Interviewer: The target is the TerB family tellurite resistance protein from Clostridium, possibly a single domain of it: MNIREILKTEDSKLNFLRGLIRLSKIDGNVSDEEKLFFSQTAVQLEMKEESISLLENCWLSDEKIEVEFKTKRESLFFIQQAVQLCAMDGVYHDNEIKEIKLLGNELGLLESSIEKIEIWVEDGLKWQALGEHLLDIEA

The starting minibinder is: MKPTELFDLVAEKIKETDDKTEVVKLLKELLKKESGKNAKYIKEMIALAEKDYSLFSFIIRMVSN

Structure prediction before any mutation:
């Protein structure tokens, strides 16, 4: 999936990364995987340095981080990426689930759409884990 | 080296000398000593630094503070 094909404007790129920062701040400790994903995303999106400077204020401020997108597709993509990022360690924590649902509601998404994305991501992770487990046992 | 130490080491190097050559040199030296997950992270950091060092450096400082 090509992130640049979905996030085409600087404003969309900024909102995507603001959402990631909001999720990272829930538990107060940014993992190495989150730092790397954030860095890869910003570089892949070819973001301007002045835009990245605006994101620094999001890290430092205790104000609520607002996130919005012009299209429903961008909002759905953000939710899918957020669910996948939060679930990468094999555990999708209650605080992260709550925040992602709040974000989806604020973005105007149907609760059923958010739930379908959560199920899809969880099923994909289970499929990968079973495949890796099989390779370990049979090797 | 633990994964959490990798990002701290890179951030400290950038704070000490914000120079692409020195940071990439550090990463390449670390890569010689590392395997598995850390080696993967180091390789990806080198690729990011080569593609856009200024942006990479800025982001690493931001997420490490």
């Amino acid at each position: 999936m090509n992130i640049r094909e979905i996030l085409k404007t600087e404003d969309s790129k900024l909102n995507f990364l603001r959402g990631l920062i909001r999720l990272s701040k829930i538990d107060g400790n940014v993992s190495d995987e989150e730092k790397l994903f954030f860095s890869q995303t910003a570089v892949q999106l070819e973001m301007k340095e002045e835009s990245i400077s605006l994101l620094e204020n999001c890290w430092l401020s205790d104000e609520k981080i607002e996130v919005e997108f012009k299209t429903k597709r961008e909002s759905l993509f953000f939710i899918q990426q957020a669910v996948q990022l939060c679930a990468m360690d094999g555990v999708y924590h209650d605080n992260e689930i709550k925040e992602i649902k709040l974000l989806g509601n604020e973005l105007g998404l149907l609760e059923s759409s958010i739930e379908k994305i959560e199920i899809w991501v969880e099923d994909g992770l289970k499929w990968q884990a079973l495949g890796e487990h099989l390779l370990d046992i049979e090797a | 080296m633990k994964p959490t130490e990798l990002f701290d080491l890179v951030a400290e190097k950038i704070k000490e000398t914000d120079d692409k050559t020195e940071v990439v040199k550090l990463l390449k030296e670390l890569l010689k000593k590392e395997s598995g997950k850390n080696a993967k992270y180091i390789k990806e950091m080198i690729a990011l630094a080569e593609k856009d060092y200024s942006l990479f450096s800025f982001i690493i400082r931001m997420v490490s503070n």

Designer: The structures and the direction of every change in binding are computed predictions, with no measurement to confirm them.

Interviewer: The first round is P3I. What happens?

Designer: It ranks lower than the starting design, which remains the incumbent. P3, in the binder's first helix, rests against target D32. The isoleucine variant cannot be placed reliably, so there are no new contacts to explain the loss.

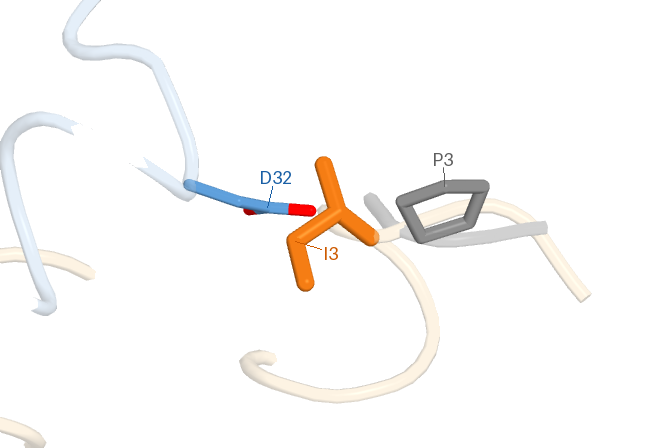
P3I beside target D32, with the variant laid onto the earlier pose, the old side chain in gray, the new one in orange and target residues in blue. Throughout, dashed lines are the polar contacts of just the one model drawn; the text follows the consensus of the predictions, so the two can differ.

Interviewer: What about K51Y/L55I?

Designer: The modelled interface is about as good as before, so the pair is not kept. In binder helix 3, tyrosine retains the lysine's contact with target V43 and adds a hydrogen bond to E46. In helix 4, isoleucine keeps the leucine's contact with target I52 but trades V43 for A42 and E49. Both substitutions could be neutral, or they could cancel.

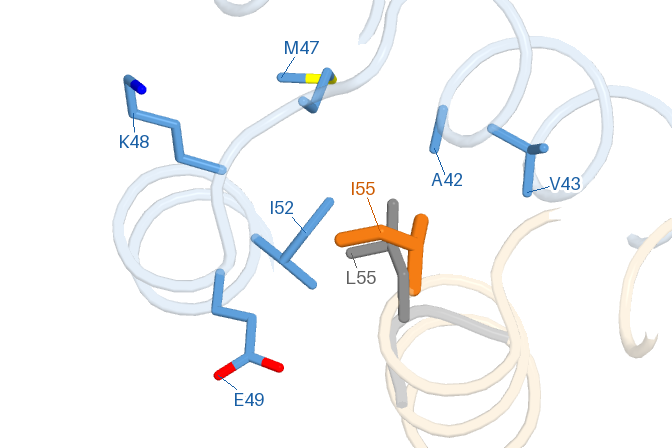
L55I among target A42, V43, E49 and I52.

Interviewer: And L55V on its own?

Designer: The modelled interface improves, making this the incumbent. Valine keeps the contacts with target V43 and I52 and adds A42. Nearby, binder F58 reaches target E56 and binder I59 reaches A42, though binder M62 leaves F38. A shorter hydrophobic side chain may let helix 4 settle more snugly.

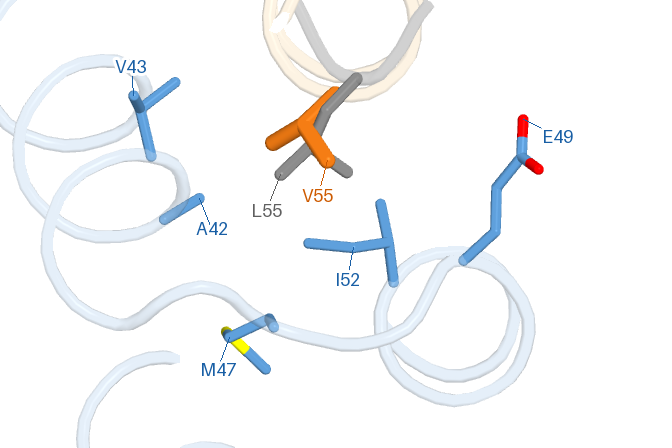
L55V with target A42, V43 and I52.

Interviewer: How does F7L fare in helix 1?

Designer: It is expected to reduce affinity, and we keep F7. The phenylalanine spans target D32, K35 and L36, whereas leucine touches only K35. The binder shifts, and its T4 and Y41 lose hydrogen bonds to the D32 backbone and E33, respectively. The broad ring probably helps hold this end in position.

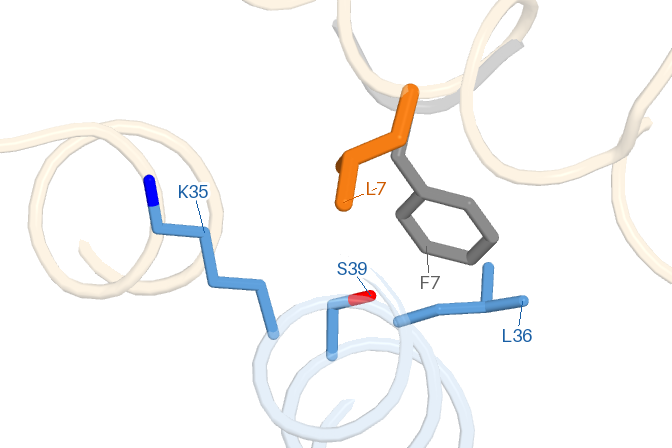
F7L near target K35, L36 and S39, with the old binder laid onto the new pose.

Interviewer: What does Y41L do in helix 3?

Designer: It ranks far lower and is discarded. The tyrosine lies against target D32 and L36 and hydrogen bonds to E33. Leucine has less reach and no polar group, which may matter at this acidic edge, but the variant's placement is too uncertain to show the cause.

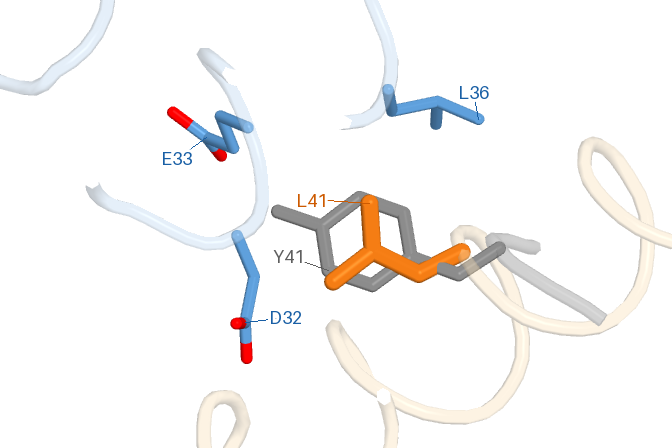
Y41L with target D32, E33 and L36.

Interviewer: Back in helix 4, what comes of F58R?

Designer: The modelled interaction gets much stronger, and R58 joins the incumbent. Phenylalanine simply lies against target I52, S53 and E56. Arginine still touches I52, but also hydrogen bonds to S53 and the E49 backbone and forms a salt bridge with E56. Its long stem and positive tip seem well matched to a hydrophobic spot flanked by acids.

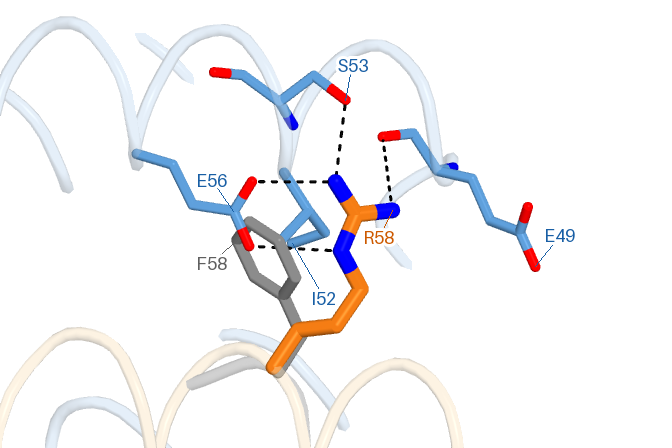
F58R facing target E49, I52, S53 and E56.

Interviewer: How does Y41R/V63L compare?

Designer: It ranks about level, leaving the incumbent in place. R41 replaces the tyrosine's hydrogen bond with salt bridges to target D32 and E33, while still touching L36. In helix 4, L63 meets the same target residues as valine: K35, F38 and W59. The new charge pairs bring no net gain, and the effects of the two substitutions cannot be separated.

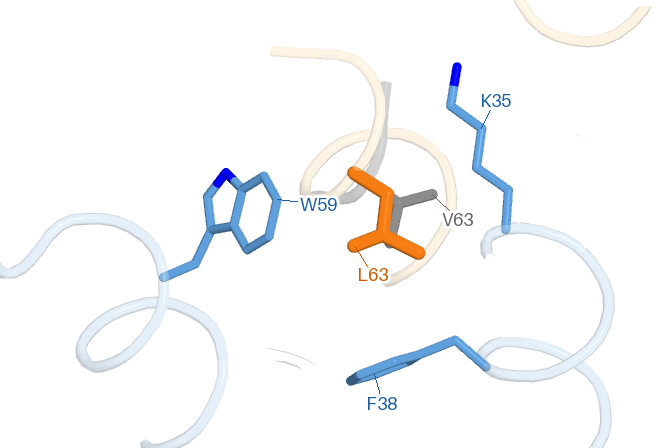
V63L against target K35, F38 and W59.

Interviewer: What is the outcome for D8K/Y41W?

Designer: The pair is expected to enhance affinity, and both are carried forward. D8, in binder helix 1, only grazes target K35, whereas lysine forms a salt bridge with D32. Tryptophan gives up the tyrosine's contacts with target D32, E33 and L36 to lie against Q40. The binder shifts, bringing its F7 onto target S39 and costing its E44 a hydrogen bond to Q40. Replacing an acid with a base near D32 makes chemical sense, but neither substitution can take the credit alone.

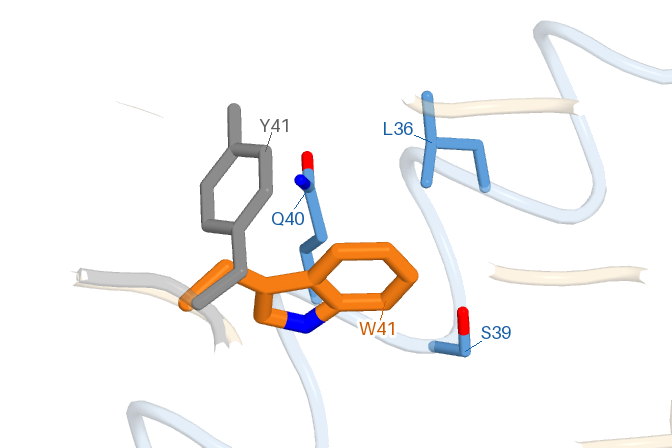
Y41W near target L36, S39 and Q40, with the old binder laid onto the new pose.

Interviewer: Where does M45F leave things?

Designer: The modelled interaction is essentially unchanged, so M45 stays. This helix 3 methionine hardly reaches target V43, while phenylalanine sits against S39, Q40 and V43. The contacts don't explain why that extra coverage brings no benefit.

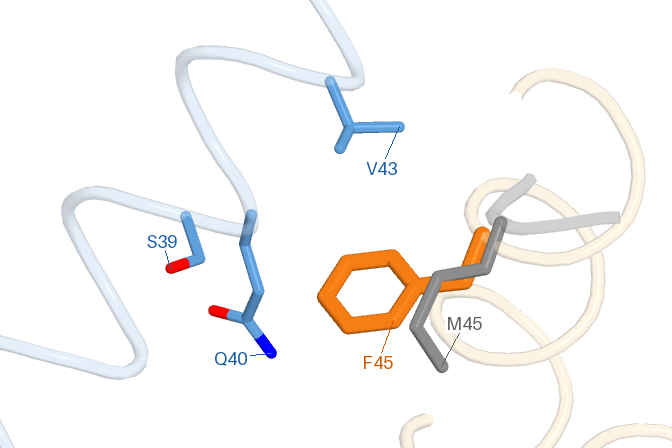
M45F beside target S39, Q40 and V43.

Interviewer: What happens with F7W?

Designer: The modelled interface deteriorates sharply, and the incumbent stands. F7 now contacts target K35 and S39, while tryptophan covers D32, K35 and L36. The binder moves, its T4 leaves target D32 and L36, and its K8 loses the salt bridge to D32, although its K37 gains one to E33. Since leucine also shifts the binder and ranks lower, phenylalanine seems to be the size that fits.

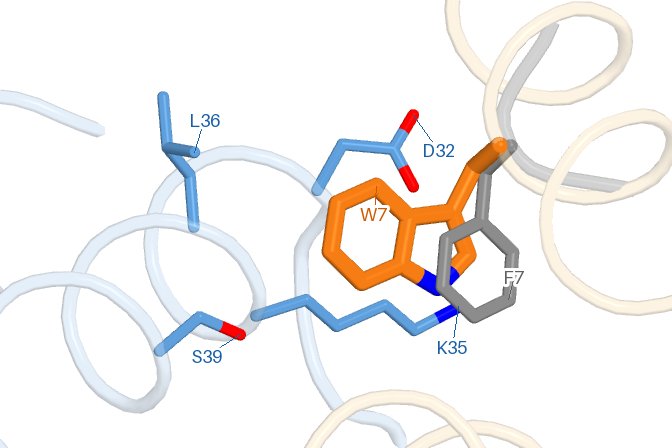
F7W with target D32, K35, L36 and S39, with the old binder laid onto the new pose.

Interviewer: And I59F/V63M, both in helix 4?

Designer: That is expected to hurt badly, so neither is kept. I59 nestles against target S39, A42, V43 and I52. Phenylalanine loses V43 and reaches the target's F38 and L55, while M63 has the same partners as valine. The binder shifts, rearranging the contacts of helix 1. Crowding by the ring is plausible, though the methionine may contribute.

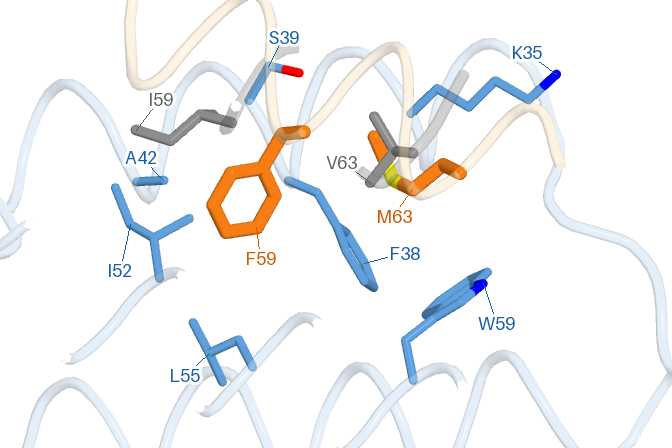
I59F/V63M among target K35, F38, S39, A42, I52, L55 and W59.

Interviewer: What about I59M alone?

Designer: The modelled interaction gets weaker, and we retain I59. Like phenylalanine, methionine exchanges target V43 for F38 and L55. It remains hydrophobic, which suggests that shape matters too, with compact, branched isoleucine fitting better than a longer, flexible chain.

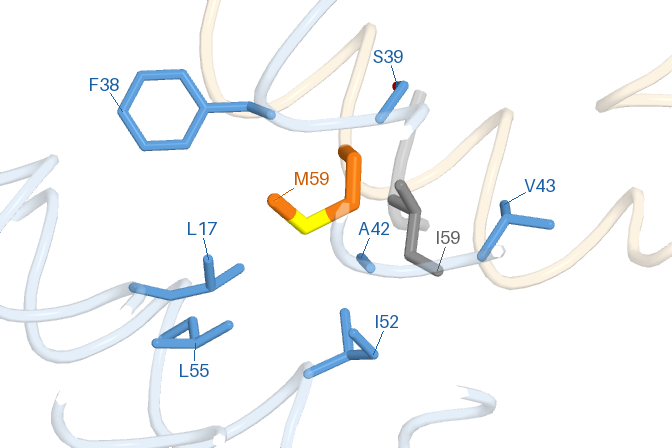
I59M with target F38, S39, A42, V43, I52 and L55.

Interviewer: How does L48E/I59K do?

Designer: It ranks far below the incumbent and is dropped. L48, in binder helix 3, touches target V43, part of the largely nonpolar patch that binder I59 covers. Charges there would probably be costly to shield from water. The variant has no dependable predicted placement, however, and the loss can't be assigned to either substitution.

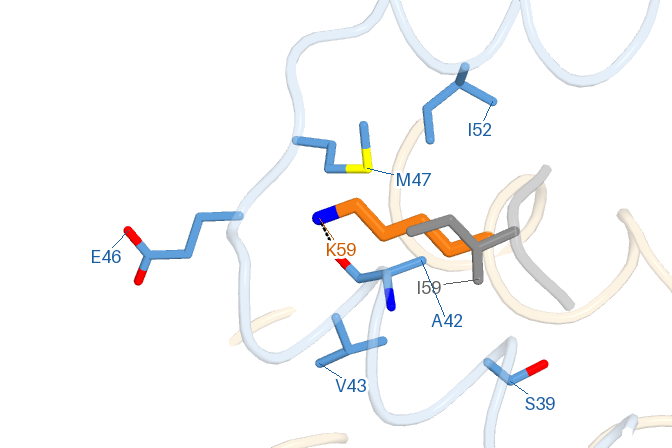
I59K near target S39, A42, V43 and I52.

Interviewer: What follows from R58A?

Designer: It is expected to reduce affinity, so arginine stays. In the incumbent, R58 forms salt bridges with target E49 and E56, hydrogen bonds to S53 and rests on I52. Alanine merely brushes I52 and E56, which supports the idea that arginine's reach and charge contribute.

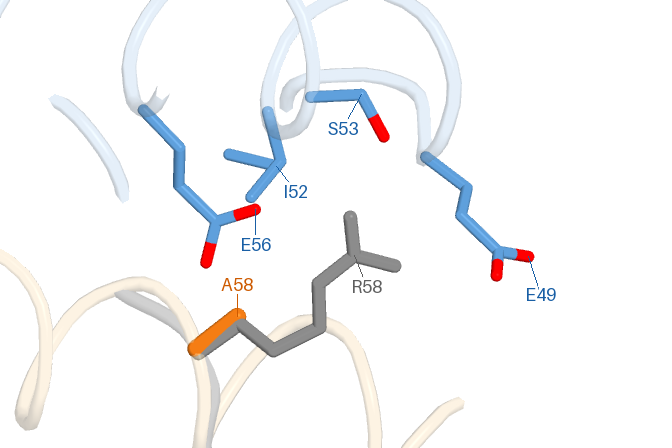
R58A opposite target E49, I52, S53 and E56.

Interviewer: And P3E/R58D?

Designer: The modelled interface deteriorates greatly, and the pair is rejected. E3 keeps the proline's current contact with target L36 and adds a hydrogen bond to Q40. D58 puts a negative charge close to target E49 and E56 in place of the salt bridges, and binder V55 loses touch with target I52. Repulsion is the likely cause, consistent with the other substitutions at 58, although P3E is not tested alone.

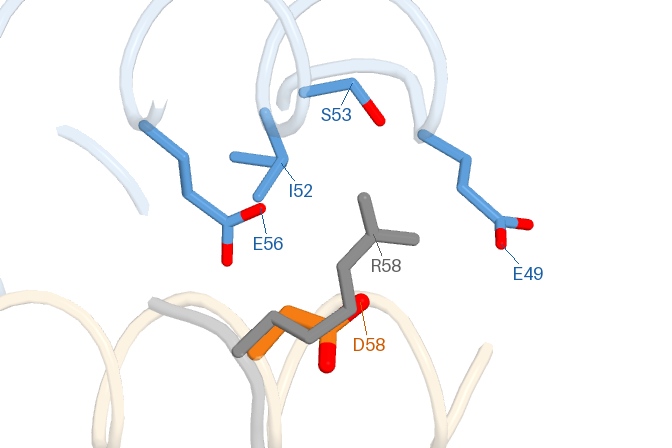
R58D with target E49, I52, S53 and E56.

Interviewer: What does V24I change?

Designer: It ranks about the same and is not adopted. The position is in binder helix 2, where neither valine nor isoleucine makes lasting contact with the target.

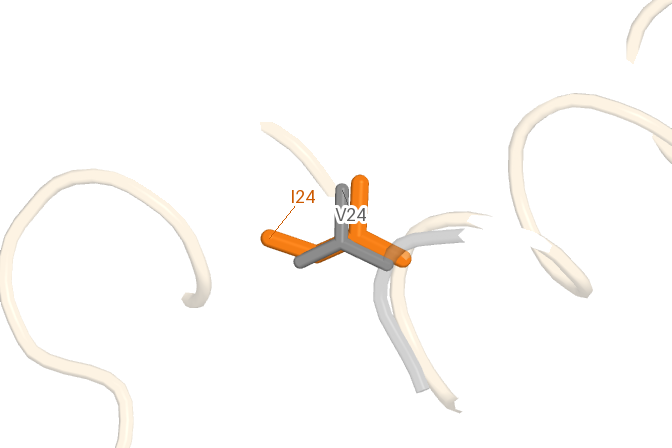
V24I, with no target residue close enough to be drawn.

Interviewer: Which design is best overall?

Designer: The one carrying D8K/Y41W/L55V/F58R, which ranks far higher than the start and has a confidently predicted interface. Its sequence is: MKPTELFKLVAEKIKETDDKTEVVKLLKELLKKESGKNAKWIKEMIALAEKDYSVFSRIIRMVSN

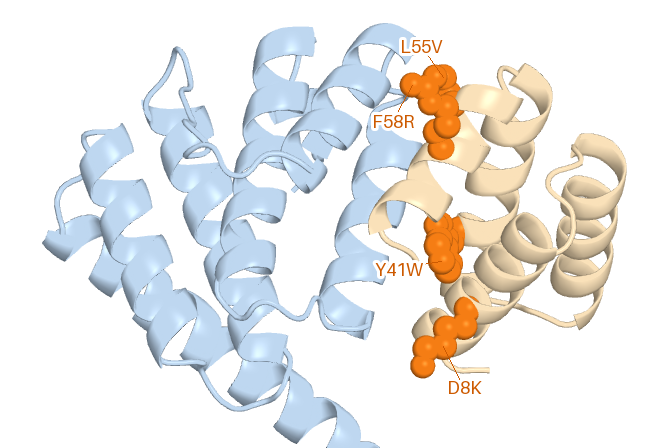
The final complex, with the target in pale blue, the binder in pale orange and the side chains that differ from the start as orange spheres.

Interviewer: So what does this target want from a binder?

Designer: The predictions favor a closely fitted hydrophobic center with positive charges at its acidic edges. Binder helix 4 carries much of it: a small valine at 55 against target I52, isoleucine at 59 over A42, V43 and I52, and arginine at 58 between E49 and E56, the substitution with the largest predicted gain. Binder M62 and V63 cover target F38 and W59, and binder L48 covers V43.

At the other end, they favor phenylalanine at binder position 7 against target K35 and S39, and, as a pair, lysine at 8 facing D32 and tryptophan at 41 on Q40.

They argue against isoleucine at 3, leucine or tryptophan at 7, leucine at 41, alanine or an acid at 58, longer or bulkier residues at 59, and charges at 48 and 59 together. Extra contacts alone are not enough to strengthen the modelled interaction.